The surface of inositol monophosphatase covered by this antibody Fv spans a helix face, neighbouring strands and two loops, mixing aromatic and aliphatic side chains with charged ones.

Target: MSDKQLLHIVIGGELQAPGSTDFKDLKAVEFVGAYASYEEAKTAWRAKAQSTVDNALMRYFVIHAHRLLNPAND

Starting Fv: VH: EVQLVQSGAEVKKPGESLKISCKGSGYTFTIYHIGWVRQMPGKGLEWMGIIYTTLLYPRYSPSFQGQVTISADKSITTAYLQWSSLKASDTAMYYCARTTPLVGMDYWGQGTLVTVSS VL: DIVMTQTPLSSPVTLGQPASISCRSSQSPPHTPYVPTYSWLQQRPGQPPRLLIYDTSNRASGVPDRFSGSGAGTDFTLKISRVEAEDVGVYYCMQSIFDVSTFGGGTKVEIK

Computed backbone of the complex, before any changes:
Amino acid sequence: MSDKQLLHIVIGGELQAPGSTDFKDLKAVEFVGAYASYEEAKTAWRAKAQSTVDNALMRYFVIHAHRLLNPAND
Amino acid sequence: EVQLVQSGAEVKKPGESLKISCKGSGYTFTIYHIGWVRQMPGKGLEWMGIIYTTLLYPRYSPSFQGQVTISADKSITTAYLQWSSLKASDTAMYYCARTTPLVGMDYWGQGTLVTVSS
Amino acid sequence: DIVMTQTPLSSPVTLGQPASISCRSSQSPPHTPYVPTYSWLQQRPGQPPRLLIYDTSNRASGVPDRFSGSGAGTDFTLKISRVEAEDVGVYYCMQSIFDVSTFGGGTKVEIK
Repeated sequence: MSDKQLLHIVIGGELQAPGSTDFKDLKAVEFVGAYASYEEAKTAWRAKAQSTVDNALMRYFVIHAHRLLNPAND
Repeated sequence: EVQLVQSGAEVKKPGESLKISCKGSGYTFTIYHIGWVRQMPGKGLEWMGIIYTTLLYPRYSPSFQGQVTISADKSITTAYLQWSSLKASDTAMYYCARTTPLVGMDYWGQGTLVTVSS
Repeated sequence: DIVMTQTPLSSPVTLGQPASISCRSSQSPPHTPYVPTYSWLQQRPGQPPRLLIYDTSNRASGVPDRFSGSGAGTDFTLKISRVEAEDVGVYYCMQSIFDVSTFGGGTKVEIK
């Protein structure tokens, strides 16, 4: 049994409204990267959030993709 | 240099309306949001809601939804908190604070004491 | 709903001695796409709250280095290495997640 993979994905884009989870344009959603751990994903998330602080609609998320690929872990 | 200056203390009677203000300076008002916090006498801090200053879009804590109105005027870099009909239980200190996704509430106003009594 | 639990409620401390304040979030970080951030606020008597620590361990501008923050998962700690008279007040932990802030109940630090 190999090590359990903890795939995390960071995405982001402009939301339709502050506090919404609907993106303004799904085709413009940025794929920031795939990461092997939550901590690596959080580091990428932090850098993006800081670099876009001047855009109130821009929001980044950490998707726990390992849970989606293996529903038994839900 | 970042400052949030709130309007002065208010003494009101139940049923009266009130609008208090929070003027931001020393930064670009529309880049940051303004949150409102209630502190009842001798109690802790309660998040009331936020105004997204870019779009003038408010979000409310469920506890305060329908109880207050949060708004802003970009042209004078000012956020507002208002009641249409005050209750004695609205007696508290009210703070505004500048908000960012990474830091949360980084700069706070001096507070506005609202006293509601007959 | 998220609950931020602080301990202790009161921390009487001898001048020059350390103080430690704990905070626990009821929310597990791995279950949401929203990244929580954790901060500490100081409220001196008769004053508005002031940001001390943001994003778990970063001191805000002008905050002395005797204040430090740490934490992992849902457990966070504020430490004051040597309490000074000016440190009297109430300390709040704060979680910020998707623009919603949740405060702990506060810890009163006083000199005994």

Numbering is sequential along each chain and follows no antibody scheme. All structures and binding outcomes here are computational estimates, and none has been measured. Each mutant is built on and compared with the current lead, initially the starting Fv.

Carrying heavy-chain Y57->F, the binder is predicted to attach about as firmly as before. Either ring rests on target P18 from CDR-H2, so the hydroxyl seems dispensable. The current lead keeps tyrosine.

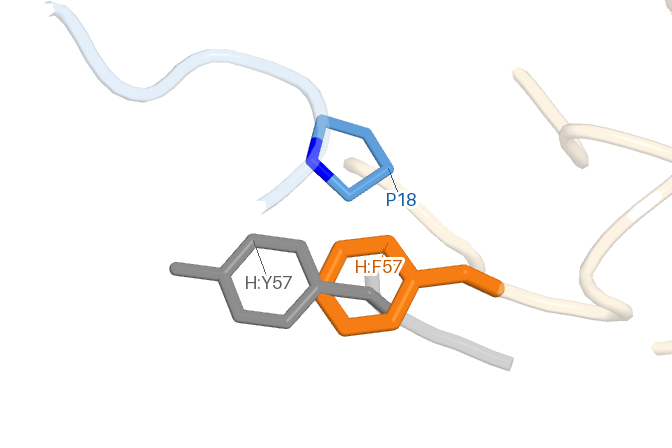
Heavy-chain Y57->F beside target P18, with the old side chain gray, the new one orange and target residues blue. Here and below, any dashes link polar atoms that lie close in one sampled model; the text goes by what most predictions agree on, which may be fewer bonds.

With heavy-chain Y57->W and light-chain V35->Y, modelled binding appears greatly diminished. The original residues meet target P18 and target K42, W45 and V62, respectively. Both replacements are larger, but the mutant cannot be placed reliably, so contacts cannot explain the loss. Neither is kept.

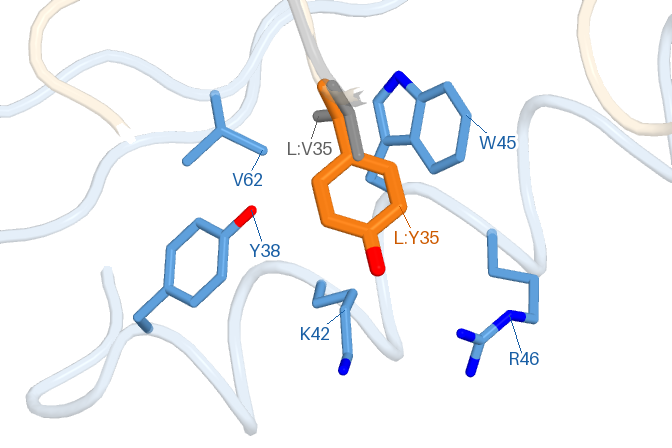
Light-chain V35->Y among target Y38, K42, W45, R46 and V62.

For light-chain T37->V with D55->N, predicted affinity is maintained. Valine only grazes target W45, where threonine packed, and asparagine in CDR-L2 replaces a salt bridge to target R46 with simple contact. A new backbone hydrogen bond from heavy-chain L102 to target R46 may compensate. The current lead stands.

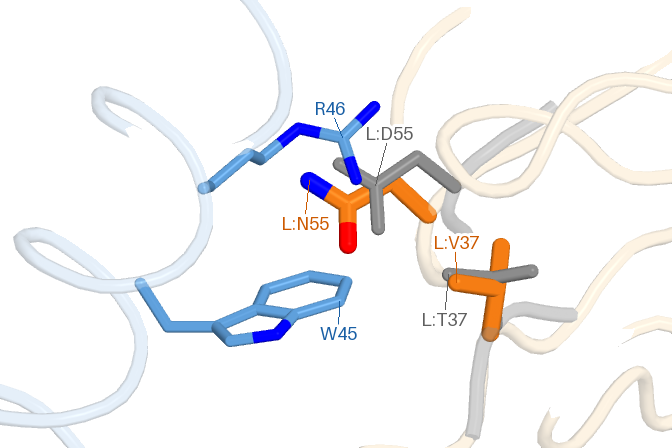
Light-chain D55->N and T37->V near target W45 and R46.

Given light-chain P33->L and T37->F, computed binding drops. In CDR-L1, leucine keeps proline's contacts with target F61 and V62 and adds target I63, while phenylalanine stays on target W45. Heavy-chain H33 loses target A56, so the added bulk may shift the fit, though neither mutation can be singled out. Both are discarded.

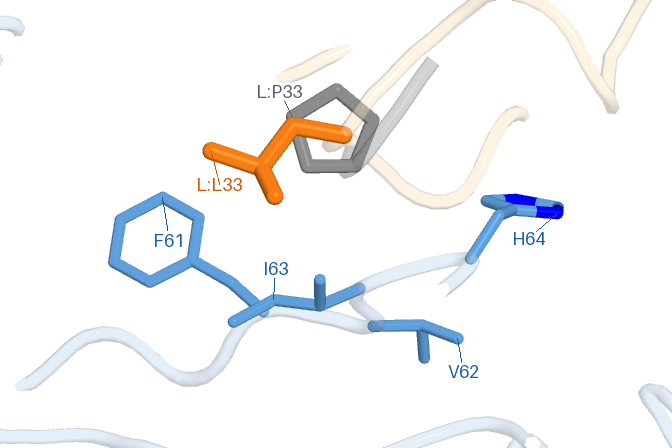
Light-chain P33->L along target F61, V62, I63 and H64.

For light-chain F98->D, the prediction is that binding is sharply up. This CDR-L3 phenylalanine lies against target L15, G19 and R59; aspartate instead forms a salt bridge with that arginine, which seems to prefer a charged partner to a ring. Elsewhere, heavy-chain Y57 and R59 gain target A17 and P18, and light-chain H31 reaches target R67. This mutant becomes the current lead.

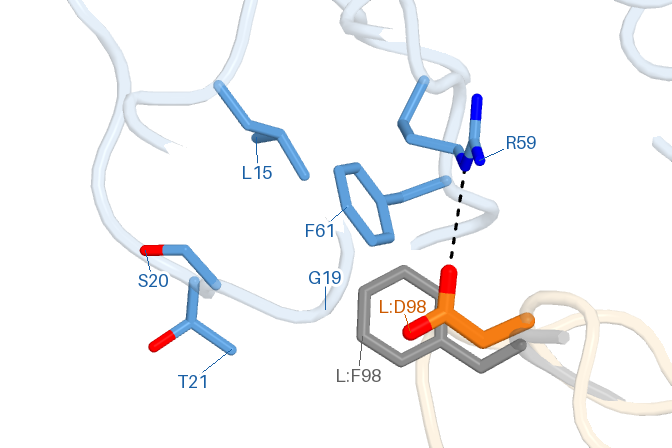
Light-chain F98->D with target L15, G19, R59 and nearby residues.

With light-chain D98->L, the binder is expected to bind far less readily. Leucine loses the salt bridge and only brushes target R59. With both phenylalanine and leucine faring much worse than aspartate, charge is the likely advantage here. Aspartate stays.

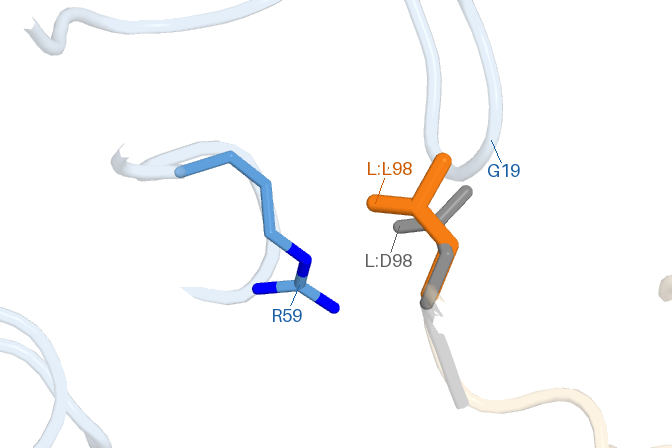
Light-chain D98->L near target G19 and R59.

Carrying heavy-chain L55->I and light-chain P33->L, the binder is predicted to attach less firmly. Isoleucine in CDR-H2 holds target P18 but loses target A56 and L57, while the light-chain leucine preserves proline's contacts. Lost packing is a plausible cause, as is a less rigid CDR-L1, since both mutants lacking this proline fall behind. Neither mutation is retained.

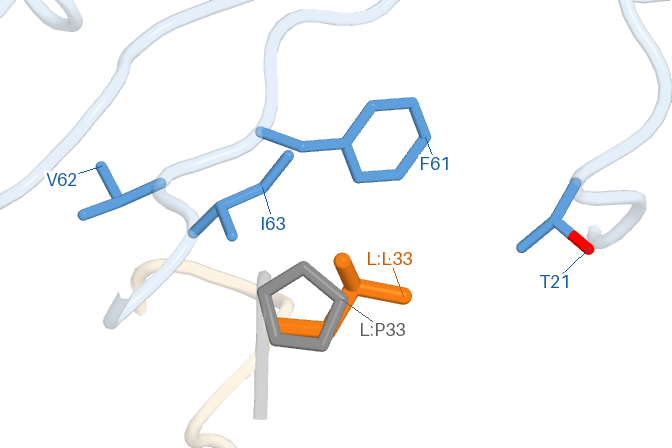
Light-chain P33->L beside target T21, F61, V62 and I63.

In the presence of light-chain P30->D, modelled binding appears enhanced. The proline scarcely reaches target H64 in the current lead, whereas aspartate engages target R67 through a salt bridge and a backbone hydrogen bond. Light-chain P29 also gains target Y38 and H64, suggesting a better-seated CDR-L1. This becomes the current lead.

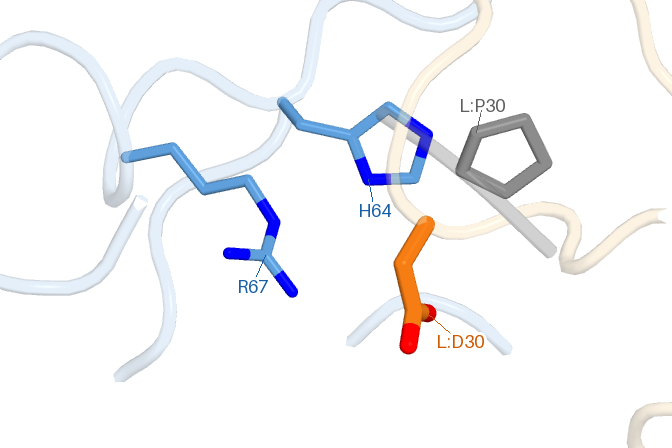
Light-chain P30->D with target H64 and R67.

The heavy-chain T54->S mutant's predicted affinity is maintained. Threonine has no consistent target contact in the current lead, and serine merely skims target A56, so the methyl group probably matters little. Threonine stays.

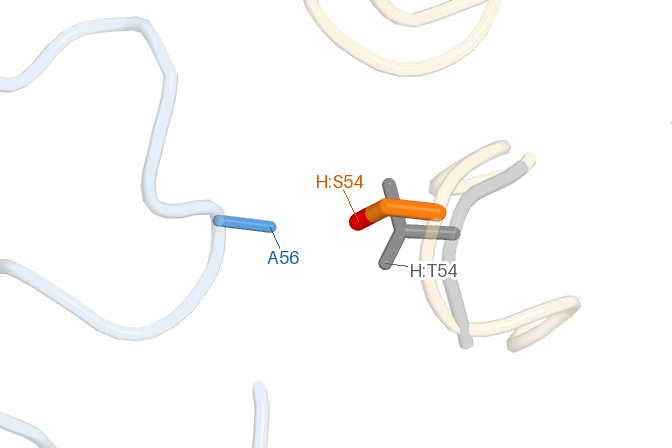
Heavy-chain T54->S near target A56.

Given light-chain D55->N and D99->R, computed binding drops steeply. Asparagine reduces the salt bridge with target R46 to a hydrogen bond. Arginine in CDR-L3 abandons the bridge to target R59 and hardly reaches target V53 and A56. Since D55->N was tolerated in another pair, the charge reversal is the likelier cause, though it is not isolated. Both aspartates stay.

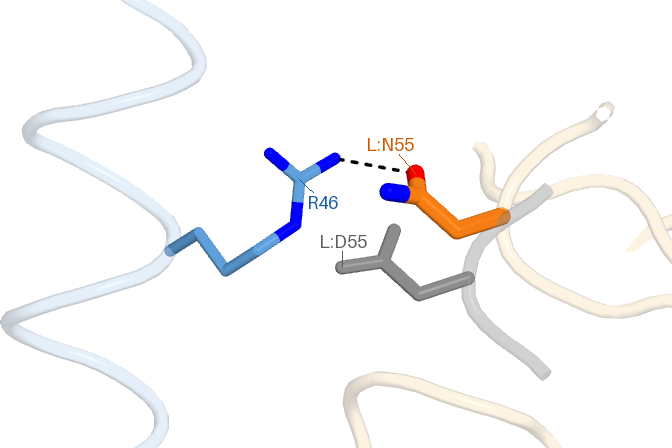
Light-chain D55->N beside target R46.

For light-chain H31->D with T37->L, the predicted call is that binding is up. Aspartate turns histidine's contact with target R67 into a salt bridge, while light-chain D30 gives up its own. Leucine offers target W45 more nonpolar surface than threonine, and light-chain D55 gains a bridge to target K42. Either mutation could be responsible, and both enter the current lead.

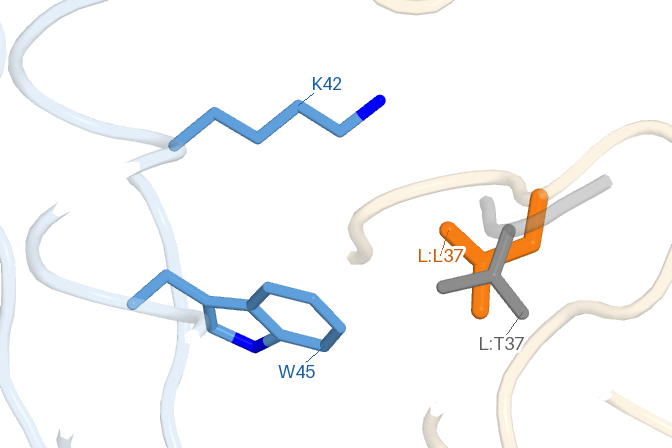
Light-chain T37->L beside target K42 and W45.

With heavy-chain Y52->L and light-chain V35->F, the binder is expected to bind less readily. Leucine keeps tyrosine's contact with target P18, and phenylalanine adds target Y38 and A41 to valine's partners. However, heavy-chain Y57 and R59 lose target A17 and P18, respectively. Crowding at the helix or removal of the CDR-H2 ring may disturb the fit. Neither is kept.

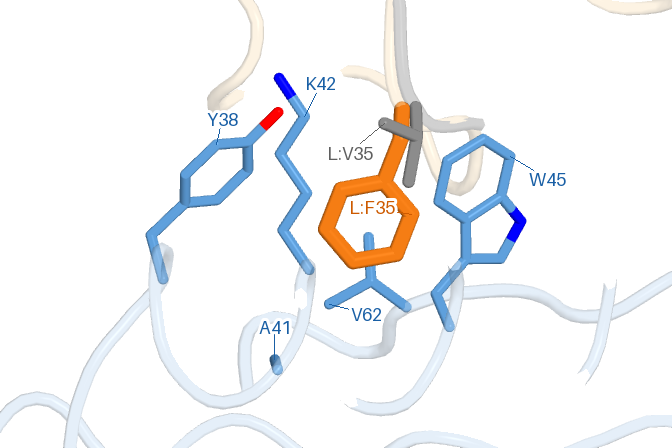
Light-chain V35->F among target Y38, A41, K42, W45 and V62.

Carrying heavy-chain Y52->H and light-chain L37->Q, the binder is predicted to attach less firmly. Histidine retains target P18 and adds a hydrogen bond to the backbone of target A56, while glutamine remains on target W45. The contacts show no loss, but placing more polar groups against these nonpolar rings may be costly. The current lead stands.

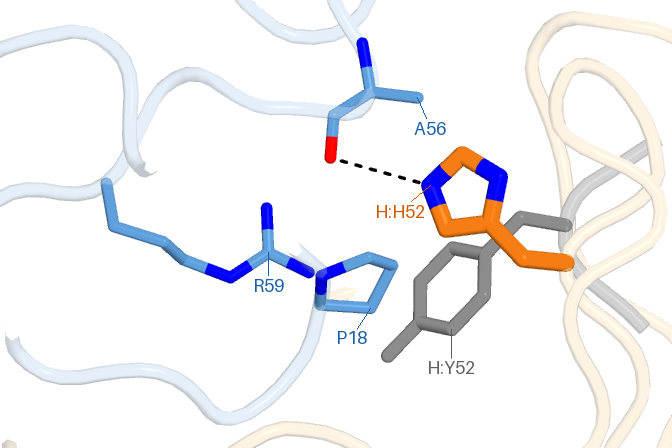
Heavy-chain Y52->H with target P18, A56 and R59.

In the presence of heavy-chain L102->A, modelled binding appears unaffected. This CDR-H3 leucine spans target W45, R46, A49 and Q50, whereas alanine only grazes the last two. The contacts do not explain why so much packing can be spared. Leucine is retained.

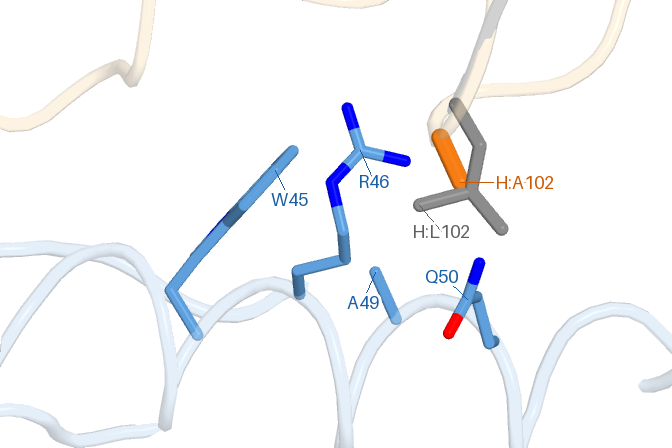
Heavy-chain L102->A facing target W45, R46, A49 and Q50.

The light-chain V35->L mutant's predicted affinity decreases greatly. Leucine still touches target K42 and W45 but loses target V62. Compact, beta-branched valine seems to fit between helix and strand as larger residues cannot, consistent with the pairs carrying tyrosine or phenylalanine here. Valine stays.

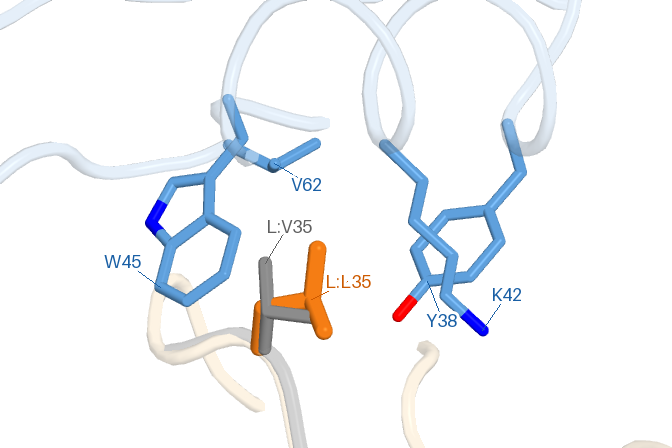
Light-chain V35->L among target Y38, K42, W45 and V62.

Given light-chain D30->E, computed binding stays level. The longer acid trades a backbone hydrogen bond to target R67 for a salt bridge and packing against target H64 and R67. With light-chain D31 already pairing with that arginine, another bridge may add little. The current lead is unchanged.

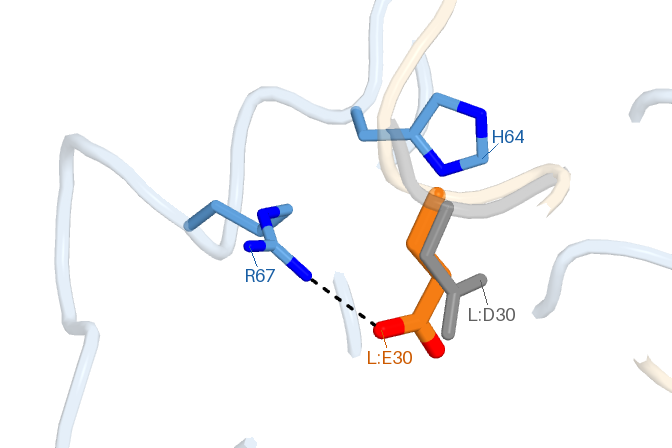
Light-chain D30->E with target H64 and R67.

For heavy-chain P101->Y with light-chain D30->L, predicted binding is flat. Tyrosine in CDR-H3 lies against target W45, A49 and R59, where proline only skims the tryptophan. Leucine rests on target R67 and preserves the backbone hydrogen bond, which needs no acidic side chain. The mutations may be neutral or may offset each other, and neither is adopted.

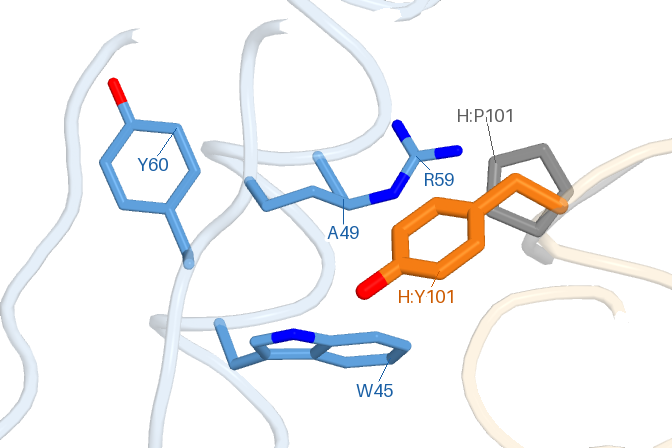
Heavy-chain P101->Y near target W45, A49, R59 and Y60.

The best design overall carries light-chain P30->D, H31->D, T37->L and F98->D, and its predicted binding is far better than that of the starting Fv.

Final Fv: VH: EVQLVQSGAEVKKPGESLKISCKGSGYTFTIYHIGWVRQMPGKGLEWMGIIYTTLLYPRYSPSFQGQVTISADKSITTAYLQWSSLKASDTAMYYCARTTPLVGMDYWGQGTLVTVSS VL: DIVMTQTPLSSPVTLGQPASISCRSSQSPDDTPYVPLYSWLQQRPGQPPRLLIYDTSNRASGVPDRFSGSGAGTDFTLKISRVEAEDVGVYYCMQSIDDVSTFGGGTKVEIK

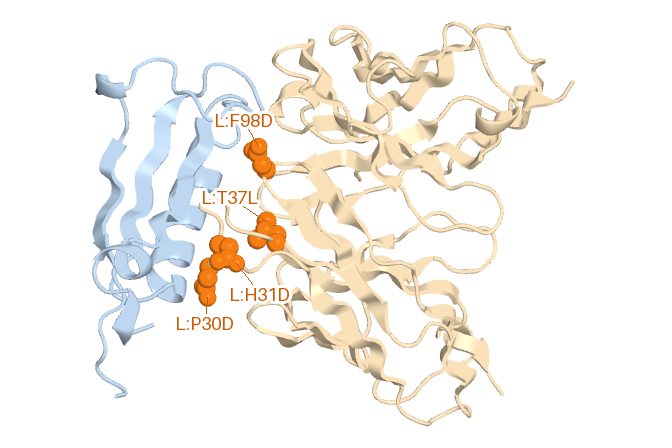
The final complex, with the target pale blue, the binder pale orange and side chains that differ from the start as orange spheres.

The predictions favor acids facing the target's arginines. The clearest case is light-chain D98, alongside D99, at target R59, followed by an acid at light-chain 30 or 31 for target R67. Between these sites, they favor a close nonpolar fit: light-chain V35 against target W45 and V62 and, on evidence from paired mutations only, light-chain P33 on target F61 and light-chain L37 on target W45. With the same caveat, they favor heavy-chain Y52 and L55 around target P18.

Heavy-chain 54 and 57 tolerate conservative changes, and heavy-chain 102 accepts alanine. The changes to avoid, by these predictions, are a hydrophobic residue at light-chain 98, anything larger than valine at light-chain 35 and, probably, a positive charge at light-chain 99.